Tuning an antibody Fv against an EthD domain-containing protein

The starting design is an antibody Fv that sits across strands, helices and loops of an EthD domain-containing protein from Hyphomicrobiales.

Target: MKAQYAKRIGFLTKREDMTKEHFVQHWRTVHAQLCKKIPGLKRYAINFIDRDVYPNAGYDGFSELWFESKEAHDASFSSPEGKTLLADLPNFTSTICGVIAYEERFIWPADDGLGSEARLDTGH

Starting design: VH: EVQLVESGGGLVQPGGSLRLSCAASGFTFSSYHMNWVRQAPGKGLEWVSWITGRGKRIYYADSVKGRFTISRDNAKNSLSLQMNSLRDEDTAVYYCARNWGRGVMAYMDVWGQGTTVTVSS VL: DIQMTQSPSSVSASVGDRVTITCRASQGIDIFLAWYQQKPGKAPKFLIYAADKLQSGVPSRFSGSGSGTDFTLTISSLQPEDFATYYCLQRYGKSFTFGGGTKVEIK

Co-folded model of the target and the binder:
Amino acid sequence: MKAQYAKRIGFLTKREDMTKEHFVQHWRTVHAQLCKKIPGLKRYAINFIDRDVYPNAGYDGFSELWFESKEAHDASFSSPEGKTLLADLPNFTSTICGVIAYEERFIWPADDGLGSEARLDTGH
Amino acid sequence: EVQLVESGGGLVQPGGSLRLSCAASGFTFSSYHMNWVRQAPGKGLEWVSWITGRGKRIYYADSVKGRFTISRDNAKNSLSLQMNSLRDEDTAVYYCARNWGRGVMAYMDVWGQGTTVTVSS
Amino acid sequence: DIQMTQSPSSVSASVGDRVTITCRASQGIDIFLAWYQQKPGKAPKFLIYAADKLQSGVPSRFSGSGSGTDFTLTISSLQPEDFATYYCLQRYGKSFTFGGGTKVEIK
């Protein structure tokens, strides 16, 4: 069986007292930079949902974080860097819903993003 | 002094309706999310509903969804809970509570003294 | 809904004892857990937020710890005014869920 990454998906809603532009700016320039520092993170992406276009989506965006295992995820979020990341959530989110998912890849770029940039984690 | 005072409790038969009110004072009411929490006799705390400061988002516990309606009047510093189709298990002390903090760290910091609802045939 | 399992349901203790109360969440809730104290006939009192941060005015003998699914409230040296029922509360997602409560009784 091939190694199976555990993916944390974090669904976020913005604070009622923020603009969409401020929510996006904070996530991109503050929260994402903290997230890049957590240990064991293999891949990381954030996704913005325009709720004016999708009024029933229920969330303003979601993050995708890949870890080698659920145990690696748990260790990352209990680390000093993980605690710093979590402490930032109140600055721009009103709710969060986090899940662990195990993706199945059907059509995937030859460059899967793990080996395409200078990162500590190579495309294993 | 920050205060929350509940009213409107009483005795009601199953299937009946009752409207609770909570008068808020000592703070800028419209800036705070508000909650209803209940406690059945001899039992633990059960969250019922919350409403955002401007009233744009409303959430209910599954046990009351479709039967209870939370609302607020920011001009009158008043929170309300309309309770319809009441059941025996709705018998409890009902607390009004204010959120403290921001975002996912907004926790109930100030509570009223409660008002008692008894649903009995 | 996220279920919160609180234990023990009651504990008998003496003044000066160390008391430990636990909560377990049915899924990960990161650090988004609070602790409340309730005395008979009174509304709950807010003690701890974000798993380990004391609310203003709470005595330093109270401490919280944990993240993910497992959380602990500790009273390092029990005082007469600490005999009460203690509740954990999660606020992950869009709803609140209390634990079942732990009654701390005088021995």

Numbering is sequential along each chain. Heavy CDR-H2 meets the loop around target E16, and heavy CDR-H3 rests against target L89, P90, T95 and I96. Light CDR-L1 reaches target R8 and L86, while light CDR-L3 follows the target strand from S94 to G98. All structures, gains and losses described here are computed estimates rather than measurements. Each trial modifies the template, meaning the best design so far.

1. Problem: Light F96 has no steady contact with the target. What does F96R do? Solution: The predicted effect is strongly negative, and the template stays. No reliable pose emerges, and the contacts do not explain why.

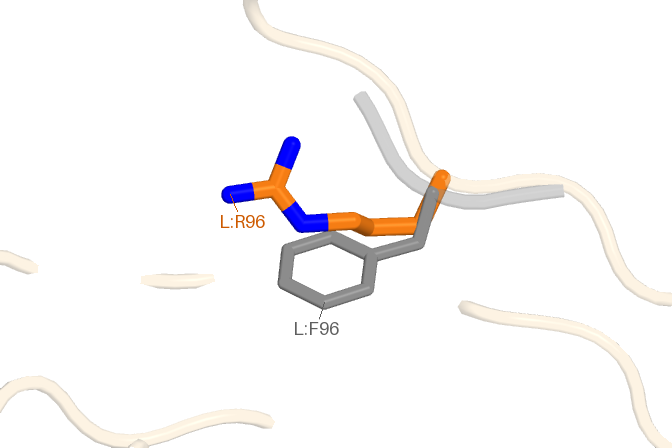
Light F96R is overlaid on the template's pose, with the old side chain gray and the new one orange; target residues, blue elsewhere, are too distant to draw. These views use one predicted model apiece and draw its polar contacts as dashes; some don't hold up in repeat predictions, and the text doesn't count them.

2. Problem: Heavy G55 grazes target E16, and heavy R102 hydrogen-bonds to target N91 near the like-charged target R15. How does G55I/R102Y fare? Solution: It is a much poorer predicted binder and is dropped. Its placement is uncertain; losing either glycine's flexibility or arginine's bond could be responsible.

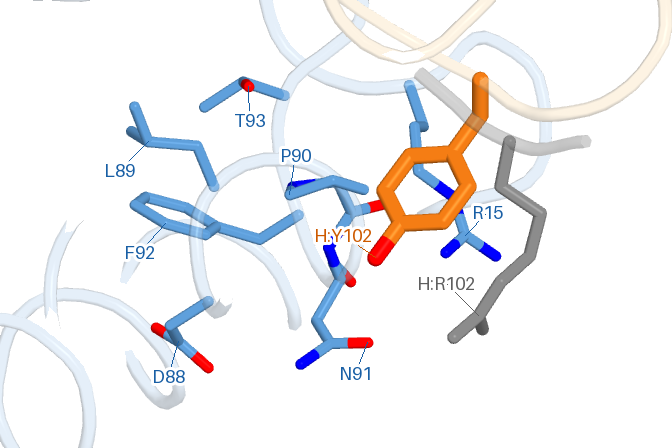
Heavy R102Y is overlaid on the template's pose near target R15, P90 and N91.

3. Problem: Heavy K56 lies against target E16. What follows from K56T? Solution: The modelled interface improves, and this becomes the template. Heavy T56 hydrogen-bonds to target E16, suggesting that a short hydroxyl side chain meets this carboxylate better than a flexible lysine, despite lysine's complementary charge.

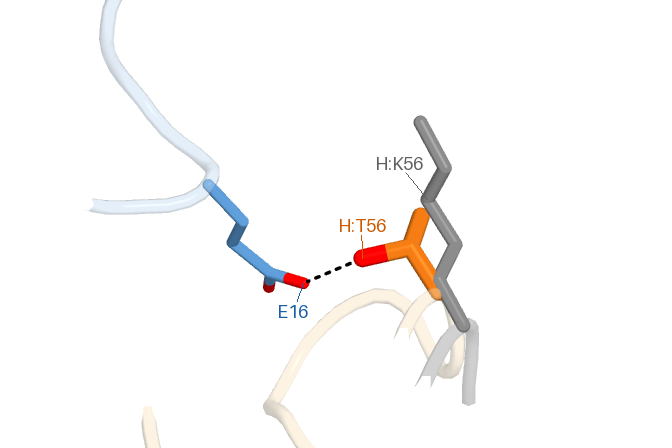
Heavy K56T is shown with target E16.

4. Problem: Heavy T52 touches and hydrogen-bonds to target E16, while light R91 bonds to the backbone of target S94. What about heavy T52S/light R91K? Solution: The pair is predicted to be advantageous and is carried forward. Serine keeps its bond, but lysine has no steady partner. Heavy V104 gains a backbone bond with target T93, and heavy Y59 replaces heavy W50 and light K94 against target T95. The loops may settle more favorably, though neither change can be credited alone.

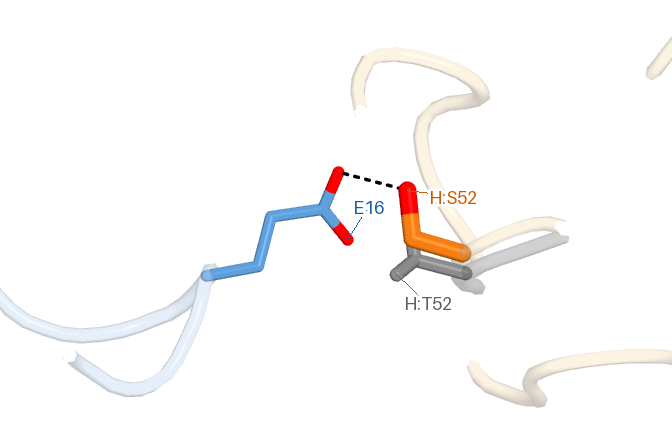
Heavy T52S is shown with target E16.

5. Problem: Heavy R102 leans on target P90 and hydrogen-bonds to target N91. What does R102L bring? Solution: The modelled interface deteriorates sharply, so arginine stays. The variant has no dependable pose. Like tyrosine earlier, leucine probably cannot reproduce arginine's long polar reach.

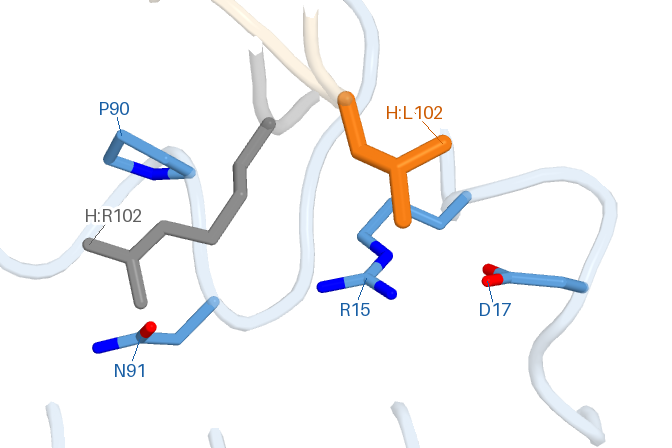
Heavy R102L is overlaid on the template's pose near target R15, P90 and N91.

6. Problem: Heavy T56 hydrogen-bonds to target E16; light K94 bonds to the backbone of target G58 and lies along target Y59. How does heavy T56S/light K94N compare? Solution: The predicted effect is negative, and neither is kept. Serine preserves its bond, but asparagine loses lysine's contacts, plausibly because it is shorter. Heavy R102 also releases target N91.

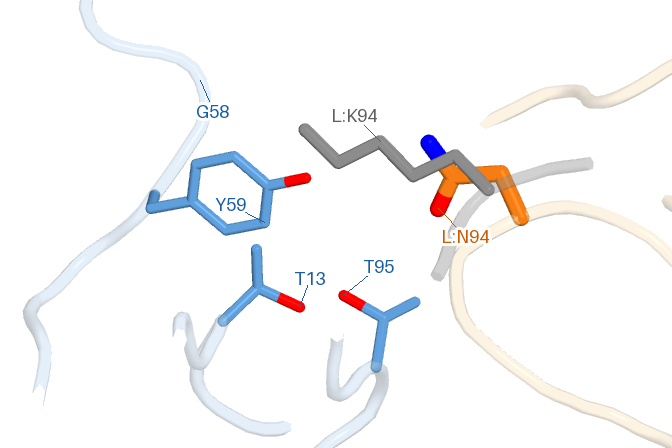
Light K94N is shown with target G58, Y59 and T95.

7. Problem: Heavy R57 hydrogen-bonds to target S94 and the backbone of target K14, while heavy M105 rests on target P90. What happens with R57W/M105V? Solution: The pair is predicted to be very damaging and is discarded. No pose is trustworthy. Tryptophan may crowd a polar site, or valine may fall short of the proline.

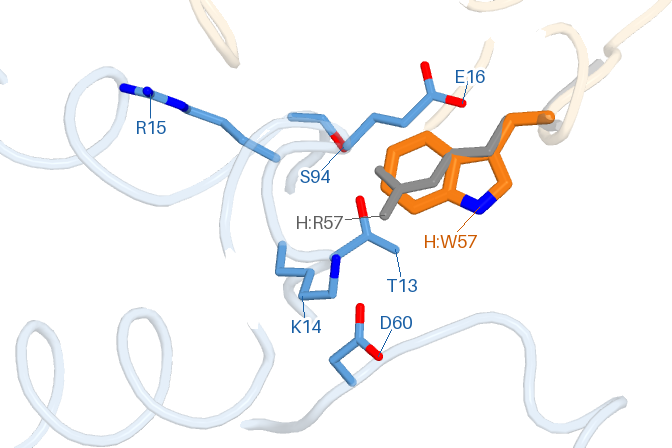
Heavy R57W is shown with target K14, E16 and S94.

8. Problem: Heavy H33, in CDR-H1, brushes target E16, to which heavy S52 hydrogen-bonds. What comes of H33G/S52K? Solution: This is a far poorer predicted binder, leaving the template unchanged. It cannot be placed reliably. Lysine may be too long for serine's niche, or glycine may remove support from the loops.

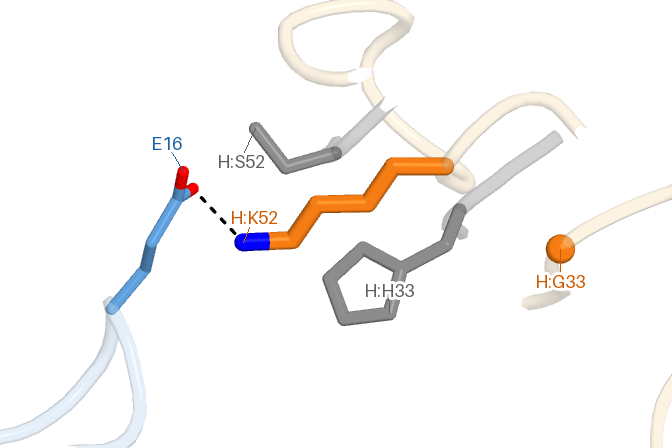
Heavy H33G/S52K is shown with target E16.

9. Problem: Heavy G103 skims target R15, P90, T93 and S94; light G93 pairs backbone to backbone with target I96. How does heavy G103Q/light G93E perform? Solution: A large negative effect is predicted, and both glycines stay. Without a credible pose, crowding by the added side chains is only a possible explanation.

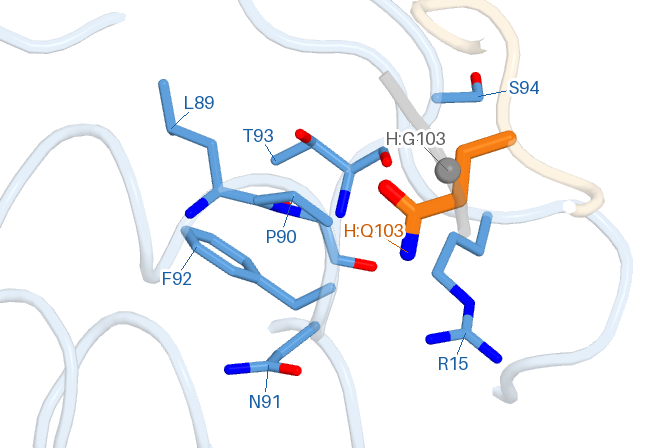
Heavy G103Q is overlaid on the template's pose near target R15, P90, T93 and S94.

10. Problem: Light K94 reaches target G58 and Y59. What does K94N do alone? Solution: It gives a poorer predicted binder and is set aside. Asparagine only grazes target Y59 and T95 and misses the backbone bond, supporting the inference that reach matters here.

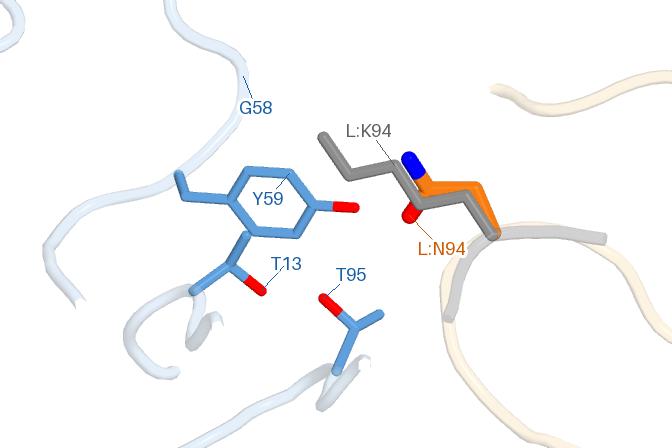
Light K94N is shown with target G58, Y59 and T95.

11. Problem: Heavy R57 bonds to target K14 and S94, and heavy G103 lightly touches the surface around target P90. What results from R57L/G103T? Solution: The modelled interface deteriorates, and the template stands. Threonine presses against target P90, but leucine makes only glancing contacts, and heavy R102 loses target N91. The added packing apparently fails to repay the lost hydrogen bonds.

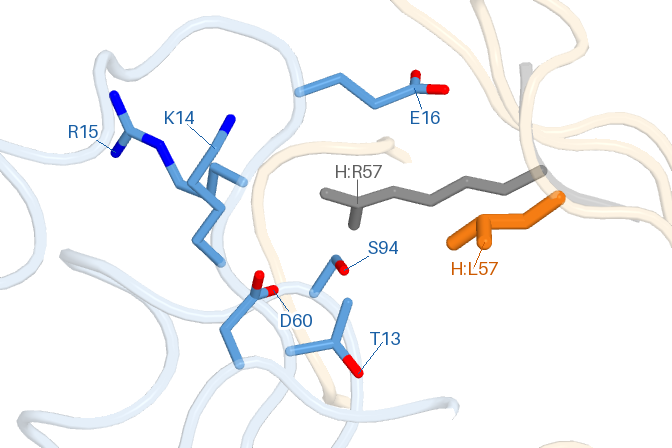
Heavy R57L is shown with target K14, E16 and S94.

12. Problem: Heavy A106, in CDR-H3, has no lasting target contact. What is the effect of A106S? Solution: The variant is a better predicted binder and becomes the template. Serine also stays off the target, while target E16 gains packing from heavy R57 and loses a bond from heavy G53. The contacts offer no clear explanation; the hydroxyl may influence loop shape.

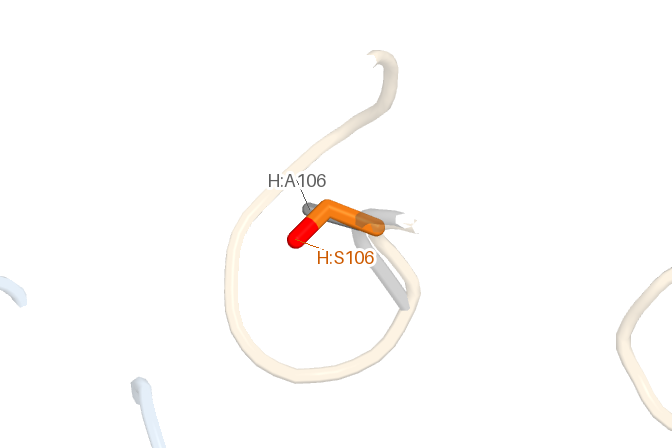
Heavy A106S is shown with no target residue close enough to draw.

13. Problem: Heavy V104 nestles against target L89, P90, S94 and T95 and bonds to the backbone of target T93; light K94 holds target G58 and Y59. How does heavy V104A/light K94R fare? Solution: It is predicted to be severely damaging and is dropped. Arginine keeps lysine's contacts and adds a bond to target T13, whereas alanine scarcely reaches its neighbors. Lost valine packing is the likelier cause, though it is not isolated.

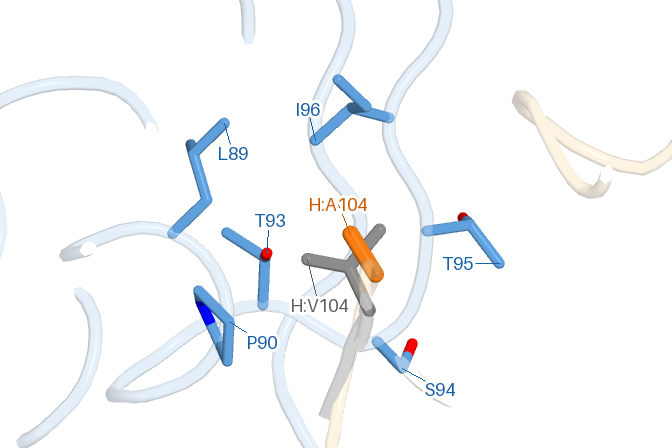
Heavy V104A is shown with target L89, P90, T93, S94 and T95.

14. Problem: Heavy Y59, in CDR-H2, rests against target T95. What does Y59T do? Solution: The predicted effect is negative, so tyrosine remains. Threonine makes no steady contact, suggesting that the aromatic ring supplies reach or supports nearby residues.

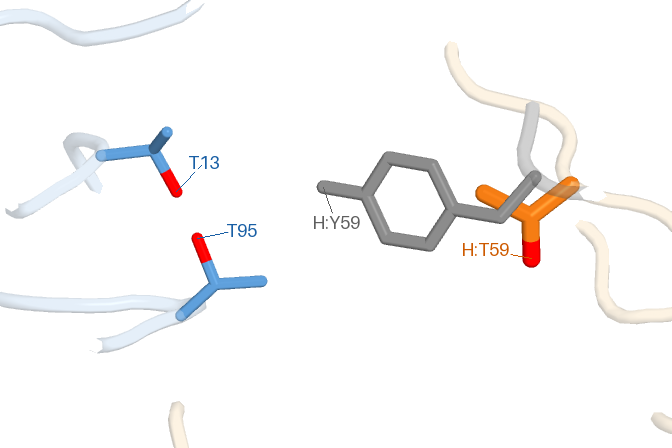
Heavy Y59T is shown with target T13 and T95.

15. Problem: Heavy H33 just reaches target E16, and light F96 has no stable target partner. What about heavy H33L/light F96R? Solution: The modelled interface improves, and both enter the template. Neither new residue steadily touches the target. Heavy G53 regains its bond to target E16, while heavy R54, heavy Y59 and light Y92 lose contacts with target D17, T95 and R8, respectively. The contacts do not explain the gain. Given trial 1, the effect of light F96R probably depends on its surroundings, perhaps heavy H33L or the earlier light R91K.

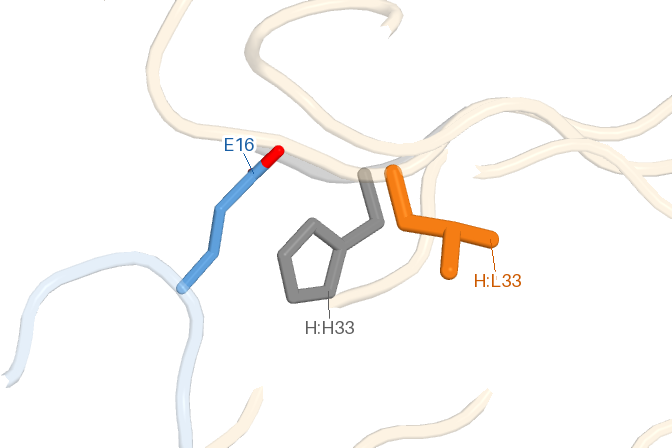
Heavy H33L is shown with target E16.

The overall best design carries heavy H33L/T52S/K56T/A106S and light R91K/F96R. It is a far better predicted binder than the start, with a confidently modelled interface.

Final design: VH: EVQLVESGGGLVQPGGSLRLSCAASGFTFSSYLMNWVRQAPGKGLEWVSWISGRGTRIYYADSVKGRFTISRDNAKNSLSLQMNSLRDEDTAVYYCARNWGRGVMSYMDVWGQGTTVTVSS VL: DIQMTQSPSSVSASVGDRVTITCRASQGIDIFLAWYQQKPGKAPKFLIYAADKLQSGVPSRFSGSGSGTDFTLTISSLQPEDFATYYCLQKYGKSRTFGGGTKVEIK

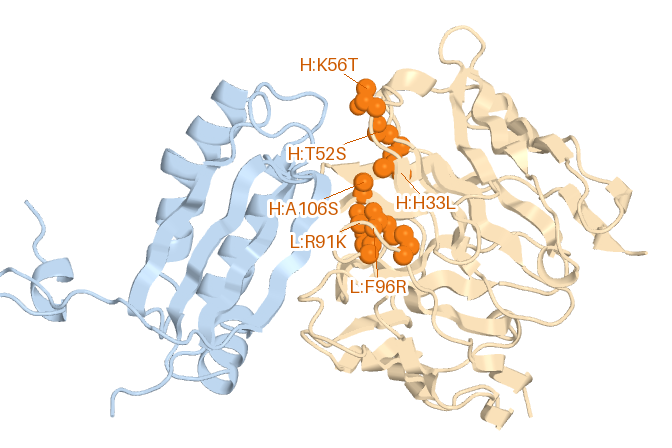
The final complex shows the target in pale blue and the binder in pale orange, with side chains that differ from the start as orange spheres.

For this target, the predictions favor small hydroxyl side chains at heavy 52 and 56, which join the CDR-H2 backbone in hydrogen-bonding to target E16. They favor hydrophobic cover over target L86, L89, P90 and I96, supplied by heavy V104 and M105 and light I31 and F32. Light D30 forms a salt bridge with target R8, and light Y92 and G93 bond to the target strand's backbone. Long, basic hydrogen-bond donors are preferred at heavy 57, heavy 102 and light 94, as is tyrosine at heavy 59.

The predictions disfavor hydrophobic or shorter replacements for those donors. On the evidence of paired changes only, they also disfavor shrinking heavy V104, lengthening heavy S52 or replacing the interface glycines. Positions without target contact still matter, and are best judged in the context of the current template.